# Fitting a minibinder to an Aeromonas DUF4406 protein

A phenylalanine sits on a helix of our target, a DUF4406 domain-containing protein from Aeromonas, offering an aromatic ring among polar and charged neighbors. The starting design, a 66-residue minibinder, meets this surface with both strands and helices.

Target sequence: MTVKPKELNEQWLIDLTGVKVYIAGPMTGLPMLNRPAFFAAEAYLQAQGAVVMNRAILPDGFSHDAYMRIAIPMMMECEAVAFLPGWQQSKGARQEFTRAHAYGLELLQLEVEEVVGELWVKRHLPLVV

Starting binder: MSIYTVEFKFDSLEEIEEYLREVIAAIRFAGDPEASIEAIIDGKDLKLRLSGRRGFRQRRAAGEIR

A model of the two together, with the target as the first chain:
């Protein structure tokens, strides 16, 4: 099989080399606050060459407003936001989406799968509904 | 030009109103003259269509941001 798509990566994936990427996604109400998915996303994005800002490093126990006051500045230091599946149902992630869109950050959707009990990010795509 | 269509579920119409105010405020503060918002409310569901700014790499290449 000879497939020569010169734009395999460039047509379907944004080149993340050196790009500062913030990870957004649901946390409240999920097992372990969904941290396994956040760290899987971090590992994937780092493998793509990105500089990752991961809100999942923040300790538990603070108010929603406190997290947002910390997370928005974290995100605003970035050039792109990568959204984990289910983000649309998360109040925090919706607020991040609103701010990121308004300021023109690149918006990405992460696709996640579970293999042998471990979460893996398959790819990043431009955010599409 | 970026176009996003997203659906959100809320617990009340009050929450939808609050969120839409946040969206409008963020767009006004950012000052994007190409921004547009289209919202459809069906009970407690919000279907939101946003259009506006190109990605930061596109805008950086055009000299619009640092």
């Amino acid at each position: 099989m000879t497939v020569k798509p010169k734009e395999l990566n460039e047509q379907w994936l944004i080149d993340l080399t050196g790009v500062k990427v913030y990870i957004a996604g649901p946390m409240t109400g999920l097992p372990m606050l969904n941290r396994p998915a956040f760290f899987a996303a971090e590992a994937y994005l780092q493998a793509q060459g990105a500089v990752v800002m991961n809100r999942a490093i923040l300790p538990d126990g603070f108010s929603h407003d406190a997290y947002m006051r910390i997370a928005i500045p974290m995100m605003m230091e970035c050039e792109a936001v990568a959204f984990l599946p289910g983000w649309q149902q998360s109040k925090g992630a919706r607020q991040e989406f609103t701010r990121a869109h308004a300021y023109g950050l690149e918006l990405l959707q992460l696709e996640v799968e579970e293999v042998v009990g471990e979460l893996w990010v398959k790819r990043h795509l431009p955010l599409v509904v | 030009m970026s176009i996003y269509t997203v659906e959100f579920k809320f617990d009340s119409l009050e929450e939808i109103e609050e969120y839409l105010r946040e969206v409008i405020a963020a767009i006004r503060f950012a000052g994007d003259p190409e921004a547009s918002i289209e919202a459809i409310i069906d009970g407690k569901d919000l279907k939101l269509r946003l259009s506006g700014r190109r990605g930061f790499r596109q805008r950086r290449a055009a000299g619009e941001i640092r």

The ring is the target's Phe97, with Arg94, Thr98 and His101 on the same helix and Gly104 and Glu106 just beyond. Every structure and outcome here comes from calculation, not experiment. Each candidate adds binder mutations to the best design so far and is compared with it.

## 1. F29E and R54P

Problem: Phe29, in the binder's first helix, rests on target Tyr103, and loop residue Arg54 grazes target Gly104. What do F29E and R54P do?

Solution: Predicted affinity increases, and both are kept. Glu29 still leans on Tyr103, hydrogen-bonds to it and forms a salt bridge with target Arg99. Charge pairing plausibly helps, though Pro54 may contribute by stiffening its loop.

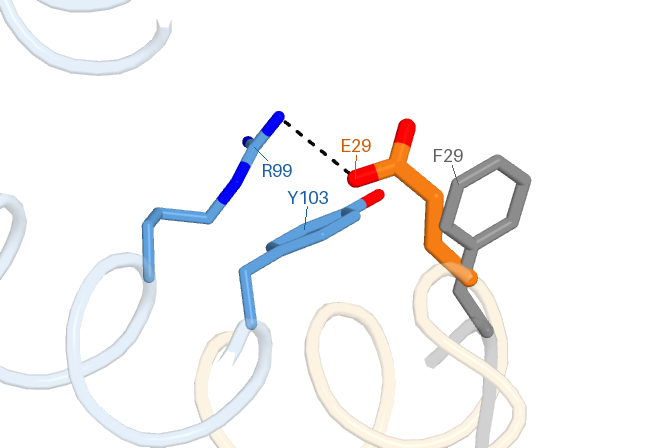
F29E beside target Arg99 and Tyr103, with the old side chain gray, the new one orange and target residues blue. The close-ups each come from a single predicted structure, whose polar contacts are dashed; the text goes by what most predictions agree on, which may be fewer bonds.

## 2. T5F and F8E

Problem: On the binder's first strand, Thr5 brushes target Val129, while Phe8 nestles against target Trp87, Gln88, Arg94 and Phe97. How do T5F and F8E fare?

Solution: The calculation strongly disfavors them. No reliable pose emerges, perhaps because a charged glutamate is a poor substitute for a ring among aromatic neighbors.

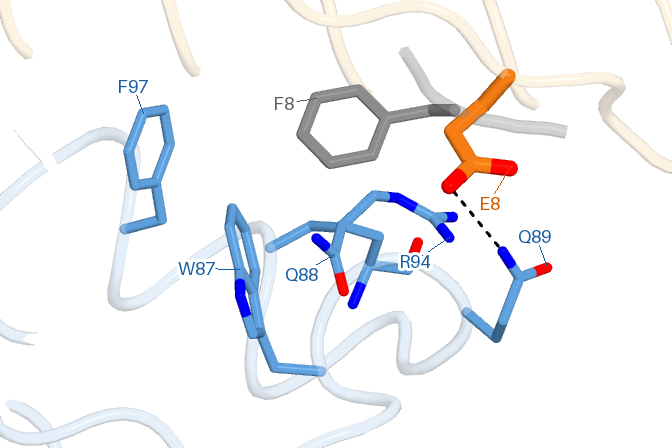
F8E with target Trp87, Gln88, Arg94 and Phe97.

## 3. K9L and Y19N

Problem: Binder Lys9 skims target Gln89 and Arg94. Tyr19, on the first helix, lies against Arg94 and hydrogen-bonds to target Thr98. What follows from K9L and Y19N?

Solution: Predicted affinity is lower. The binder's placement is uncertain, but asparagine may be too small and polar to replace the ring.

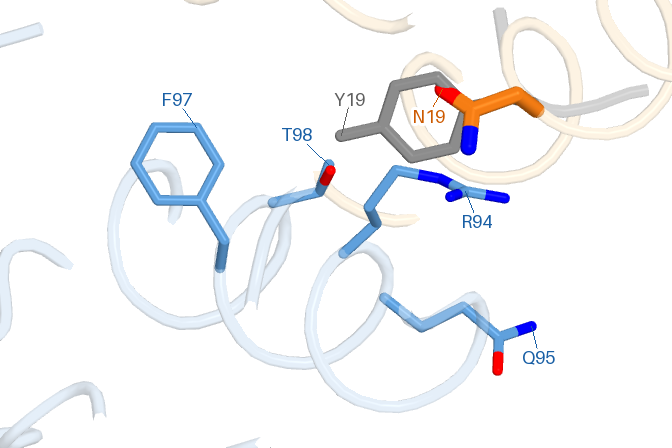
Y19N near target Arg94 and Thr98.

## 4. S51H and R57V

Problem: Binder Ser51 just reaches target His101. Arg57, in the second helix, touches target Ile14 and makes a backbone hydrogen bond to target Glu106. Do S51H and R57V matter?

Solution: Predicted affinity is about the same, so neither is kept. Val57 meets target Ile14, Val19, Glu79 and Glu106, but binder Phe56 loses a backbone hydrogen bond to Glu106, possibly an even trade.

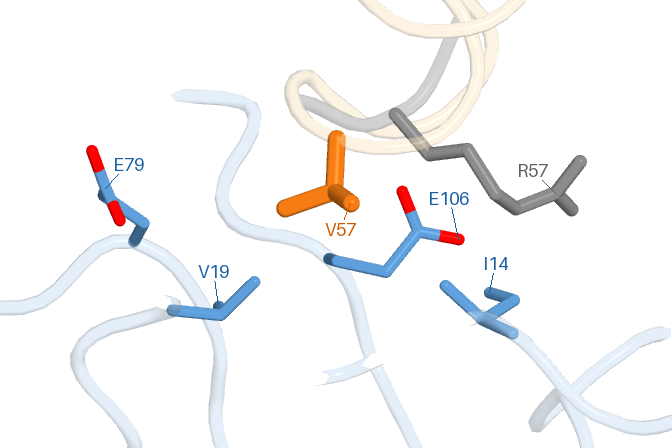
R57V among target Ile14, Val19, Glu79 and Glu106.

## 5. E7Y and Y19R

Problem: Binder Glu7 lightly touches target Gln88, and Tyr19 engages target Arg94 and Thr98. What happens with E7Y and Y19R?

Solution: This candidate scores far below the best design so far and has no dependable pose. Placing an arginine beside the target's Arg94 could replace packing with repulsion.

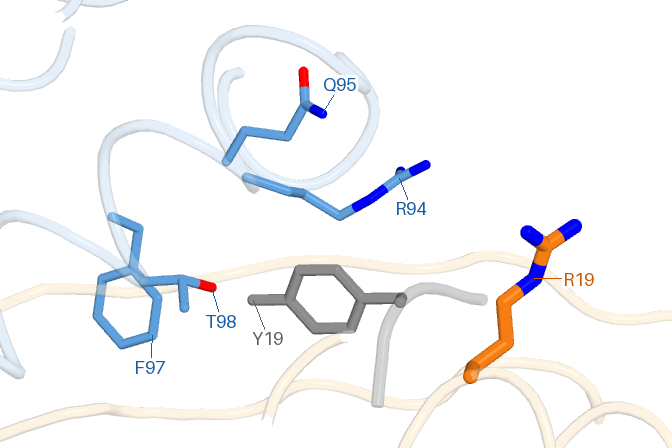
Y19R laid onto the earlier design's pose, near target Arg94 and Thr98.

## 6. K9A and L50F

Problem: Binder Lys9 sits at the edge of target Gln89 and Arg94, while Leu50, on the third strand, presses against target Phe97 and His101. How are K9A and L50F received?

Solution: They are predicted to weaken binding. With no trustworthy pose, crowding by the larger ring is only a guess.

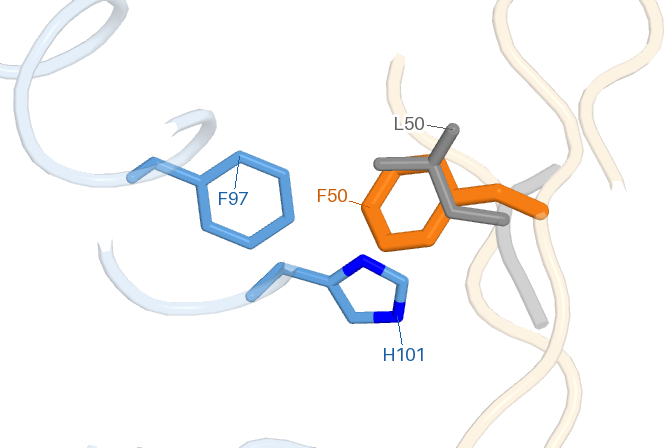
L50F beside target Phe97 and His101.

## 7. V23Q and R60Y

Problem: Val23, on the binder's first helix, contacts target Thr98, and Arg60 grazes target Val19 and Glu79. What do V23Q and R60Y change?

Solution: The calculation shows no clear preference, and both are dropped. Gln23 keeps the Thr98 contact and adds a hydrogen bond, suggesting room for a neutral polar group. Tyr60 finds no lasting partner.

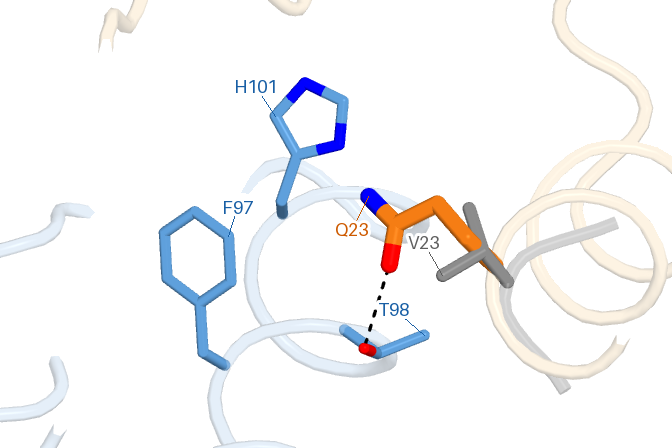
V23Q with target Phe97, Thr98 and His101.

## 8. Y4R and Y19F

Problem: Tyr4, on the binder's first strand, lies against target His101, Leu107 and Leu127, while Tyr19 meets target Arg94 and Thr98. What about Y4R with Y19F?

Solution: Predicted affinity holds steady, and neither is retained. Arg4 hydrogen-bonds to His101 and touches Leu107. Phe19 rests on Arg94 and Thr98, suggesting that the ring matters more here than tyrosine's hydroxyl.

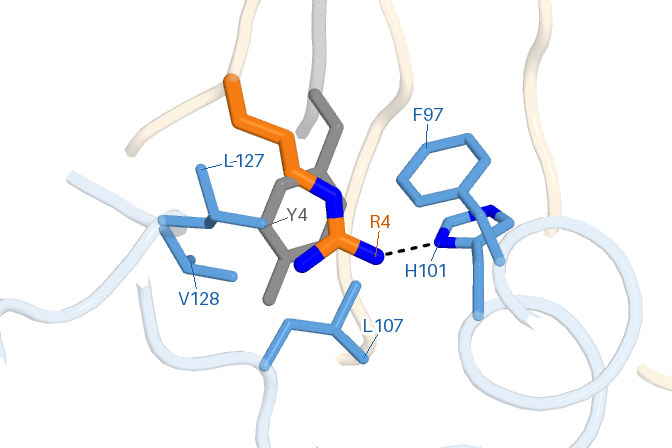
Y4R near target His101, Leu107 and Leu127.

## 9. Y19Q and A30I

Problem: Along the binder's first helix, Tyr19 contacts target Arg94 and Thr98, and Ala30 tucks against target Ala102 and Tyr103. How do Y19Q and A30I compare?

Solution: Predicted affinity decreases sharply, and the pose is unresolved. Losing the ring, crowding alanine's spot, or both could be responsible.

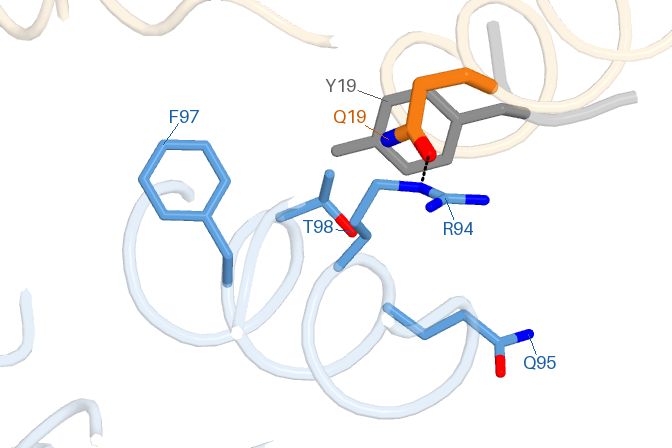
Y19Q beside target Arg94 and Thr98.

## 10. L50Y and R66N

Problem: Binder Leu50 sits on target Phe97 and His101, while terminal Arg66 has no stable contact. What comes of L50Y and R66N?

Solution: The pair is disfavored by the calculation. Tyr50 keeps leucine's partners, but binder Phe8 loses target Phe97 and binder Arg53 loses target Gly104. Extra bulk may disturb neighboring packing, which would also fit L50F.

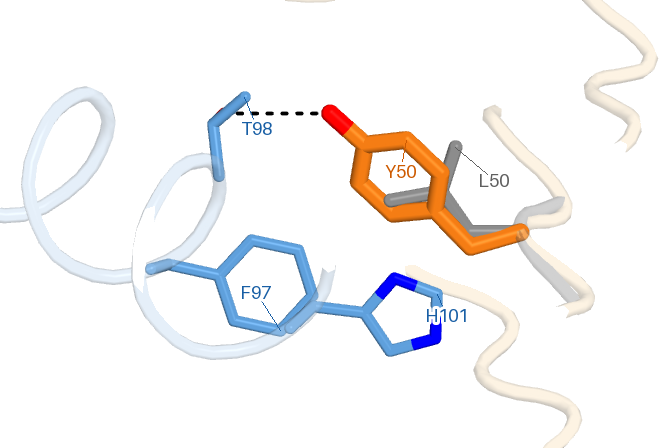
L50Y with target Phe97, Thr98 and His101.

## 11. K9T and P54L

Problem: Binder Lys9 makes glancing contact with target Gln89 and Arg94, as Pro54 does with target Gly104. Do K9T and P54L make a difference?

Solution: Predicted affinity decreases. The binder shifts, losing contacts with target Glu79, Gly104 and Glu106. Proline may have held the loop in shape, although K9T could share the blame.

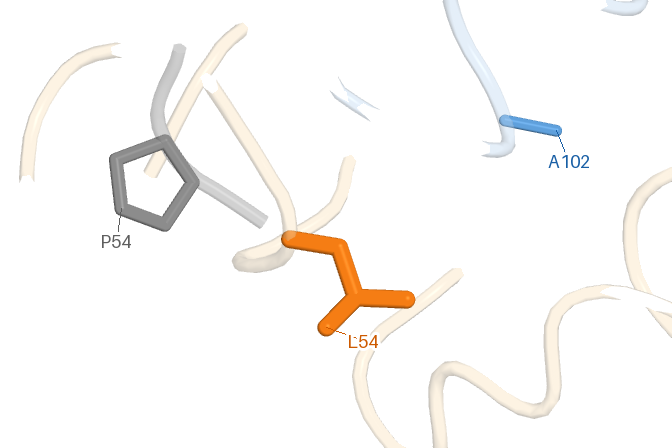
P54L near target Ala102, with the old binder laid onto the new pose.

## 12. Y4V and F56Y

Problem: Binder Tyr4 covers target His101, Leu107 and Leu127. Phe56, in the second helix, touches target Glu79 and makes backbone hydrogen bonds to target Gly104 and Glu106. Where do Y4V and F56Y lead?

Solution: They are predicted to strengthen binding, and both carry forward. Val4 contacts target Phe97, His101, Leu127 and Val128, while Tyr56 keeps the old contacts except the Glu106 bond. Valine suits strands and may fit this largely nonpolar patch, but neither mutation is tested alone.

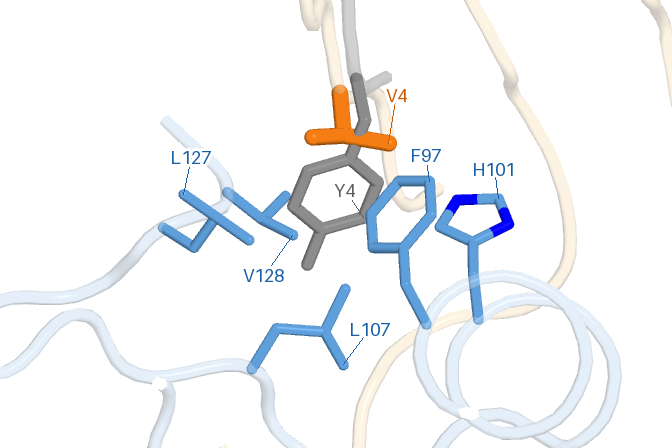
Y4V among target Phe97, His101, Leu107, Leu127 and Val128.

## 13. R53A and R66F

Problem: Arg53, on the binder's third strand, lies along target Tyr103 and Gly104, and Arg66 now brushes target Glu79. What is the effect of R53A and R66F?

Solution: The candidate scores level with the best design so far, which stays. Neither new residue steadily contacts the target, so Arg53's packing appears dispensable.

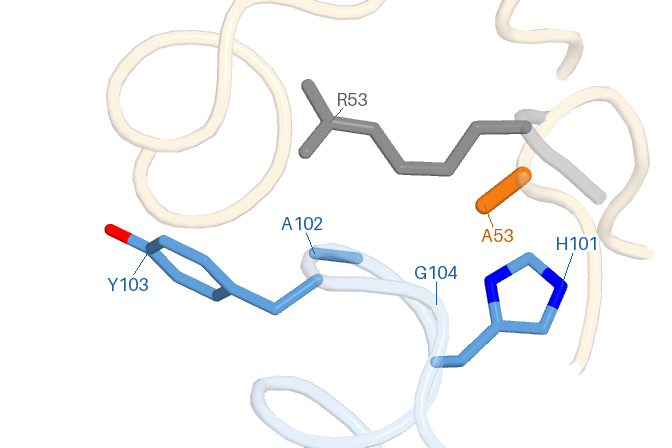
R53A beside target Tyr103 and Gly104.

## 14. A30M and Y56H

Problem: Binder Ala30 faces target Ala102 and Tyr103, while Tyr56 touches target Glu79 and shares a backbone hydrogen bond with target Gly104. How do A30M and Y56H perform?

Solution: Predicted affinity is lower. The pose moves, with Met30 keeping alanine's partners and His56 only grazing Gly104. Methionine's bulk may displace the binder, or the smaller histidine may anchor it less well.

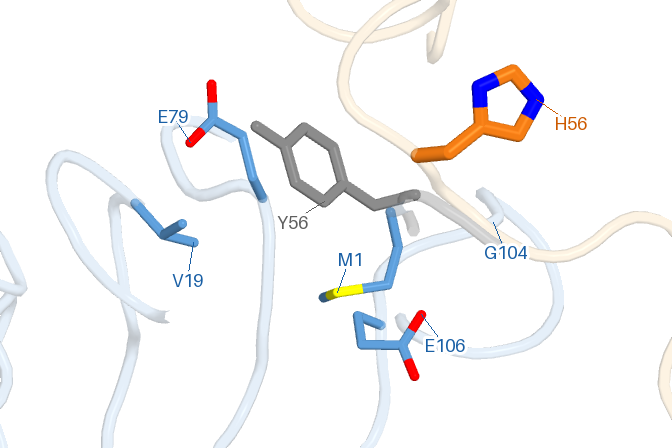
Y56H near target Val19, Glu79, Gly104 and Glu106.

## 15. V4H and G55N

Problem: Binder Val4 meets target Phe97, His101, Leu127 and Val128, and loop residue Gly55 scarcely reaches target Gly104 and Glu106. What do V4H and G55N bring?

Solution: The calculation strongly favors them, making this the best design so far. His4 hydrogen-bonds to His101 and contacts target Phe97 and Leu107. Asn55 hydrogen-bonds to Glu106, which also gains a salt bridge with binder Arg57. New polar pairings at either site could explain the gain.

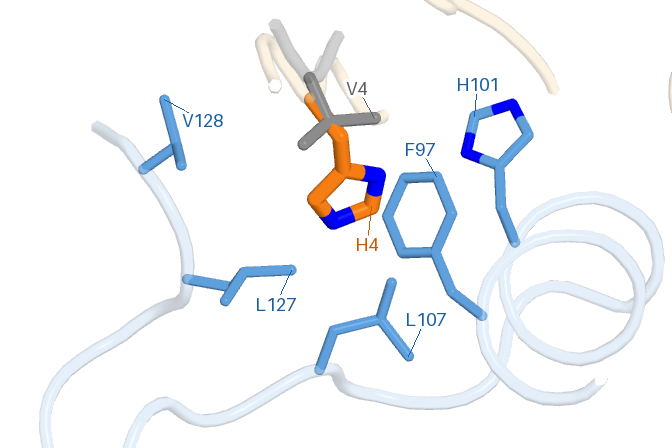
V4H with target Phe97, His101 and Leu107.

## 16. H4V and E7P

Problem: Binder His4 bonds to target His101 and touches target Phe97 and Leu107, while Glu7 skims target Gln88. What happens with H4V and E7P?

Solution: Predicted affinity is higher, and both are kept. Val4 rests on target Phe97, His101 and Leu127, and Pro7 remains peripheral. Binder Ser2 gains hydrogen bonds to His101, and binder Arg57 trades its salt bridge for a hydrogen bond to the backbone of target Val128. The first strand may be settling differently. Since His4 proves replaceable, Asn55 may account for much of the previous gain.

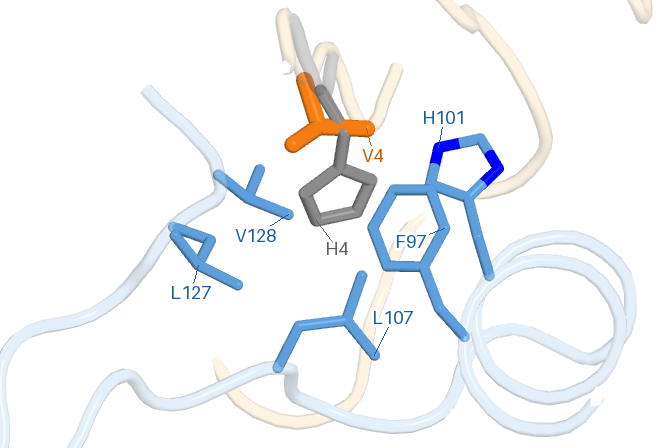
H4V with target Phe97, His101 and Leu127.

## 17. E22S and P54W

Problem: Glu22, on the binder's first helix, hydrogen-bonds to target Gln95, and Pro54 grazes target Gly104. How do E22S and P54W fare?

Solution: They are predicted to weaken binding greatly. Ser22 loses the bond, Trp54 hardly touches the target, and several contacts elsewhere rearrange. Serine may be too short, and the loop may miss proline's rigidity.

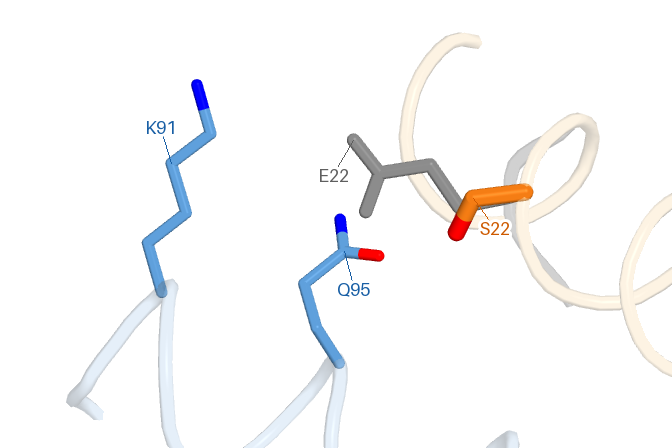
E22S near target Lys91 and Gln95.

## 18. F8N and G52I

Problem: Binder Phe8 sits among target Trp87, Gln88, Arg94 and Phe97, while Gly52, on the third strand, brushes target His101. What results from F8N and G52I?

Solution: Predicted affinity is far lower, with no reliable pose. As with F8E, losing aromatic packing is a likely cause, though isoleucine may also clash where glycine fits.

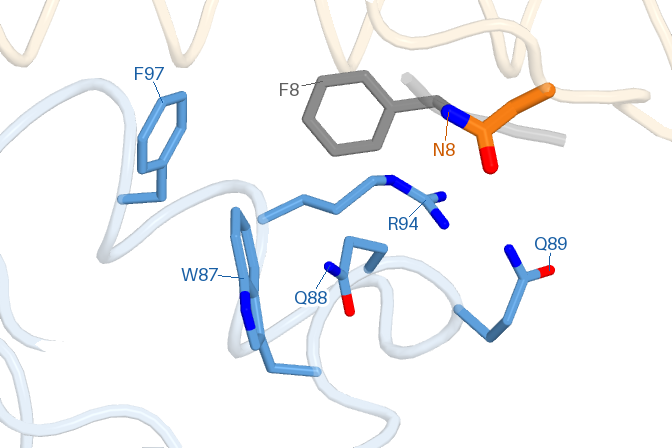
F8N laid onto the earlier design's pose, with target Trp87, Gln88, Arg94 and Phe97.

## 19. V23E and R59D

Problem: Binder Val23 touches target Thr98, and Arg59, in the second helix, hydrogen-bonds to the backbone of target Gly104. What do V23E and R59D do?

Solution: The candidate scores far below the best design so far and cannot be placed with confidence. Glutamine is tolerated at position 23, so glutamate's charge may be the trouble. Aspartate also cannot replace arginine as a hydrogen-bond donor.

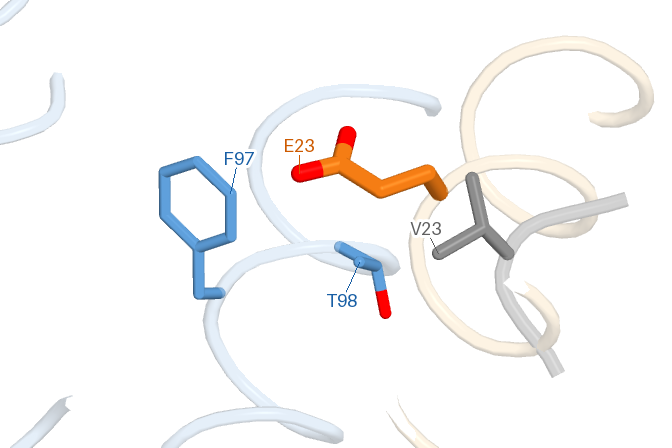
V23E laid onto the earlier design's pose, beside target Phe97 and Thr98.

## What this target wants

Candidate 16 is the overall best, with predicted affinity far above the start. It carries Y4V, E7P, F29E, R54P, G55N and F56Y.

Final binder: MSIVTVPFKFDSLEEIEEYLREVIAAIREAGDPEASIEAIIDGKDLKLRLSGRPNYRQRRAAGEIR

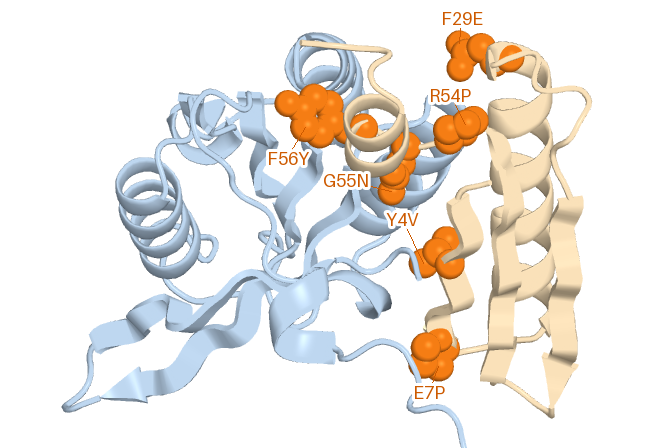
The final complex, with the target pale blue, the binder pale orange and side chains that differ from the start as orange spheres.

The predictions favor a nonpolar center, with binder Val4, Val6, Phe8 and Leu50 gathered around target Phe97. Position 4 accepts varied side chains, while position 8 appears to need its ring and position 50 a moderate size. Binder position 19 is best left aromatic against target Arg94.

Around that center, they favor matched polar partners: binder Glu22 with target Gln95, binder Glu29 with target Arg99, and binder Asn55 with target Glu106. They also favor proline at binder position 54, near where the binder's Tyr56 and Arg59 hold the backbone of target Gly104.

Because the mutations come in pairs, individual causes remain inferences. Still, the predictions argue against swapping the binder's rings at 8 or 19 for polar side chains, adding bulk at 30 or 50, replacing Pro54, and placing acids at 23 and 59 together.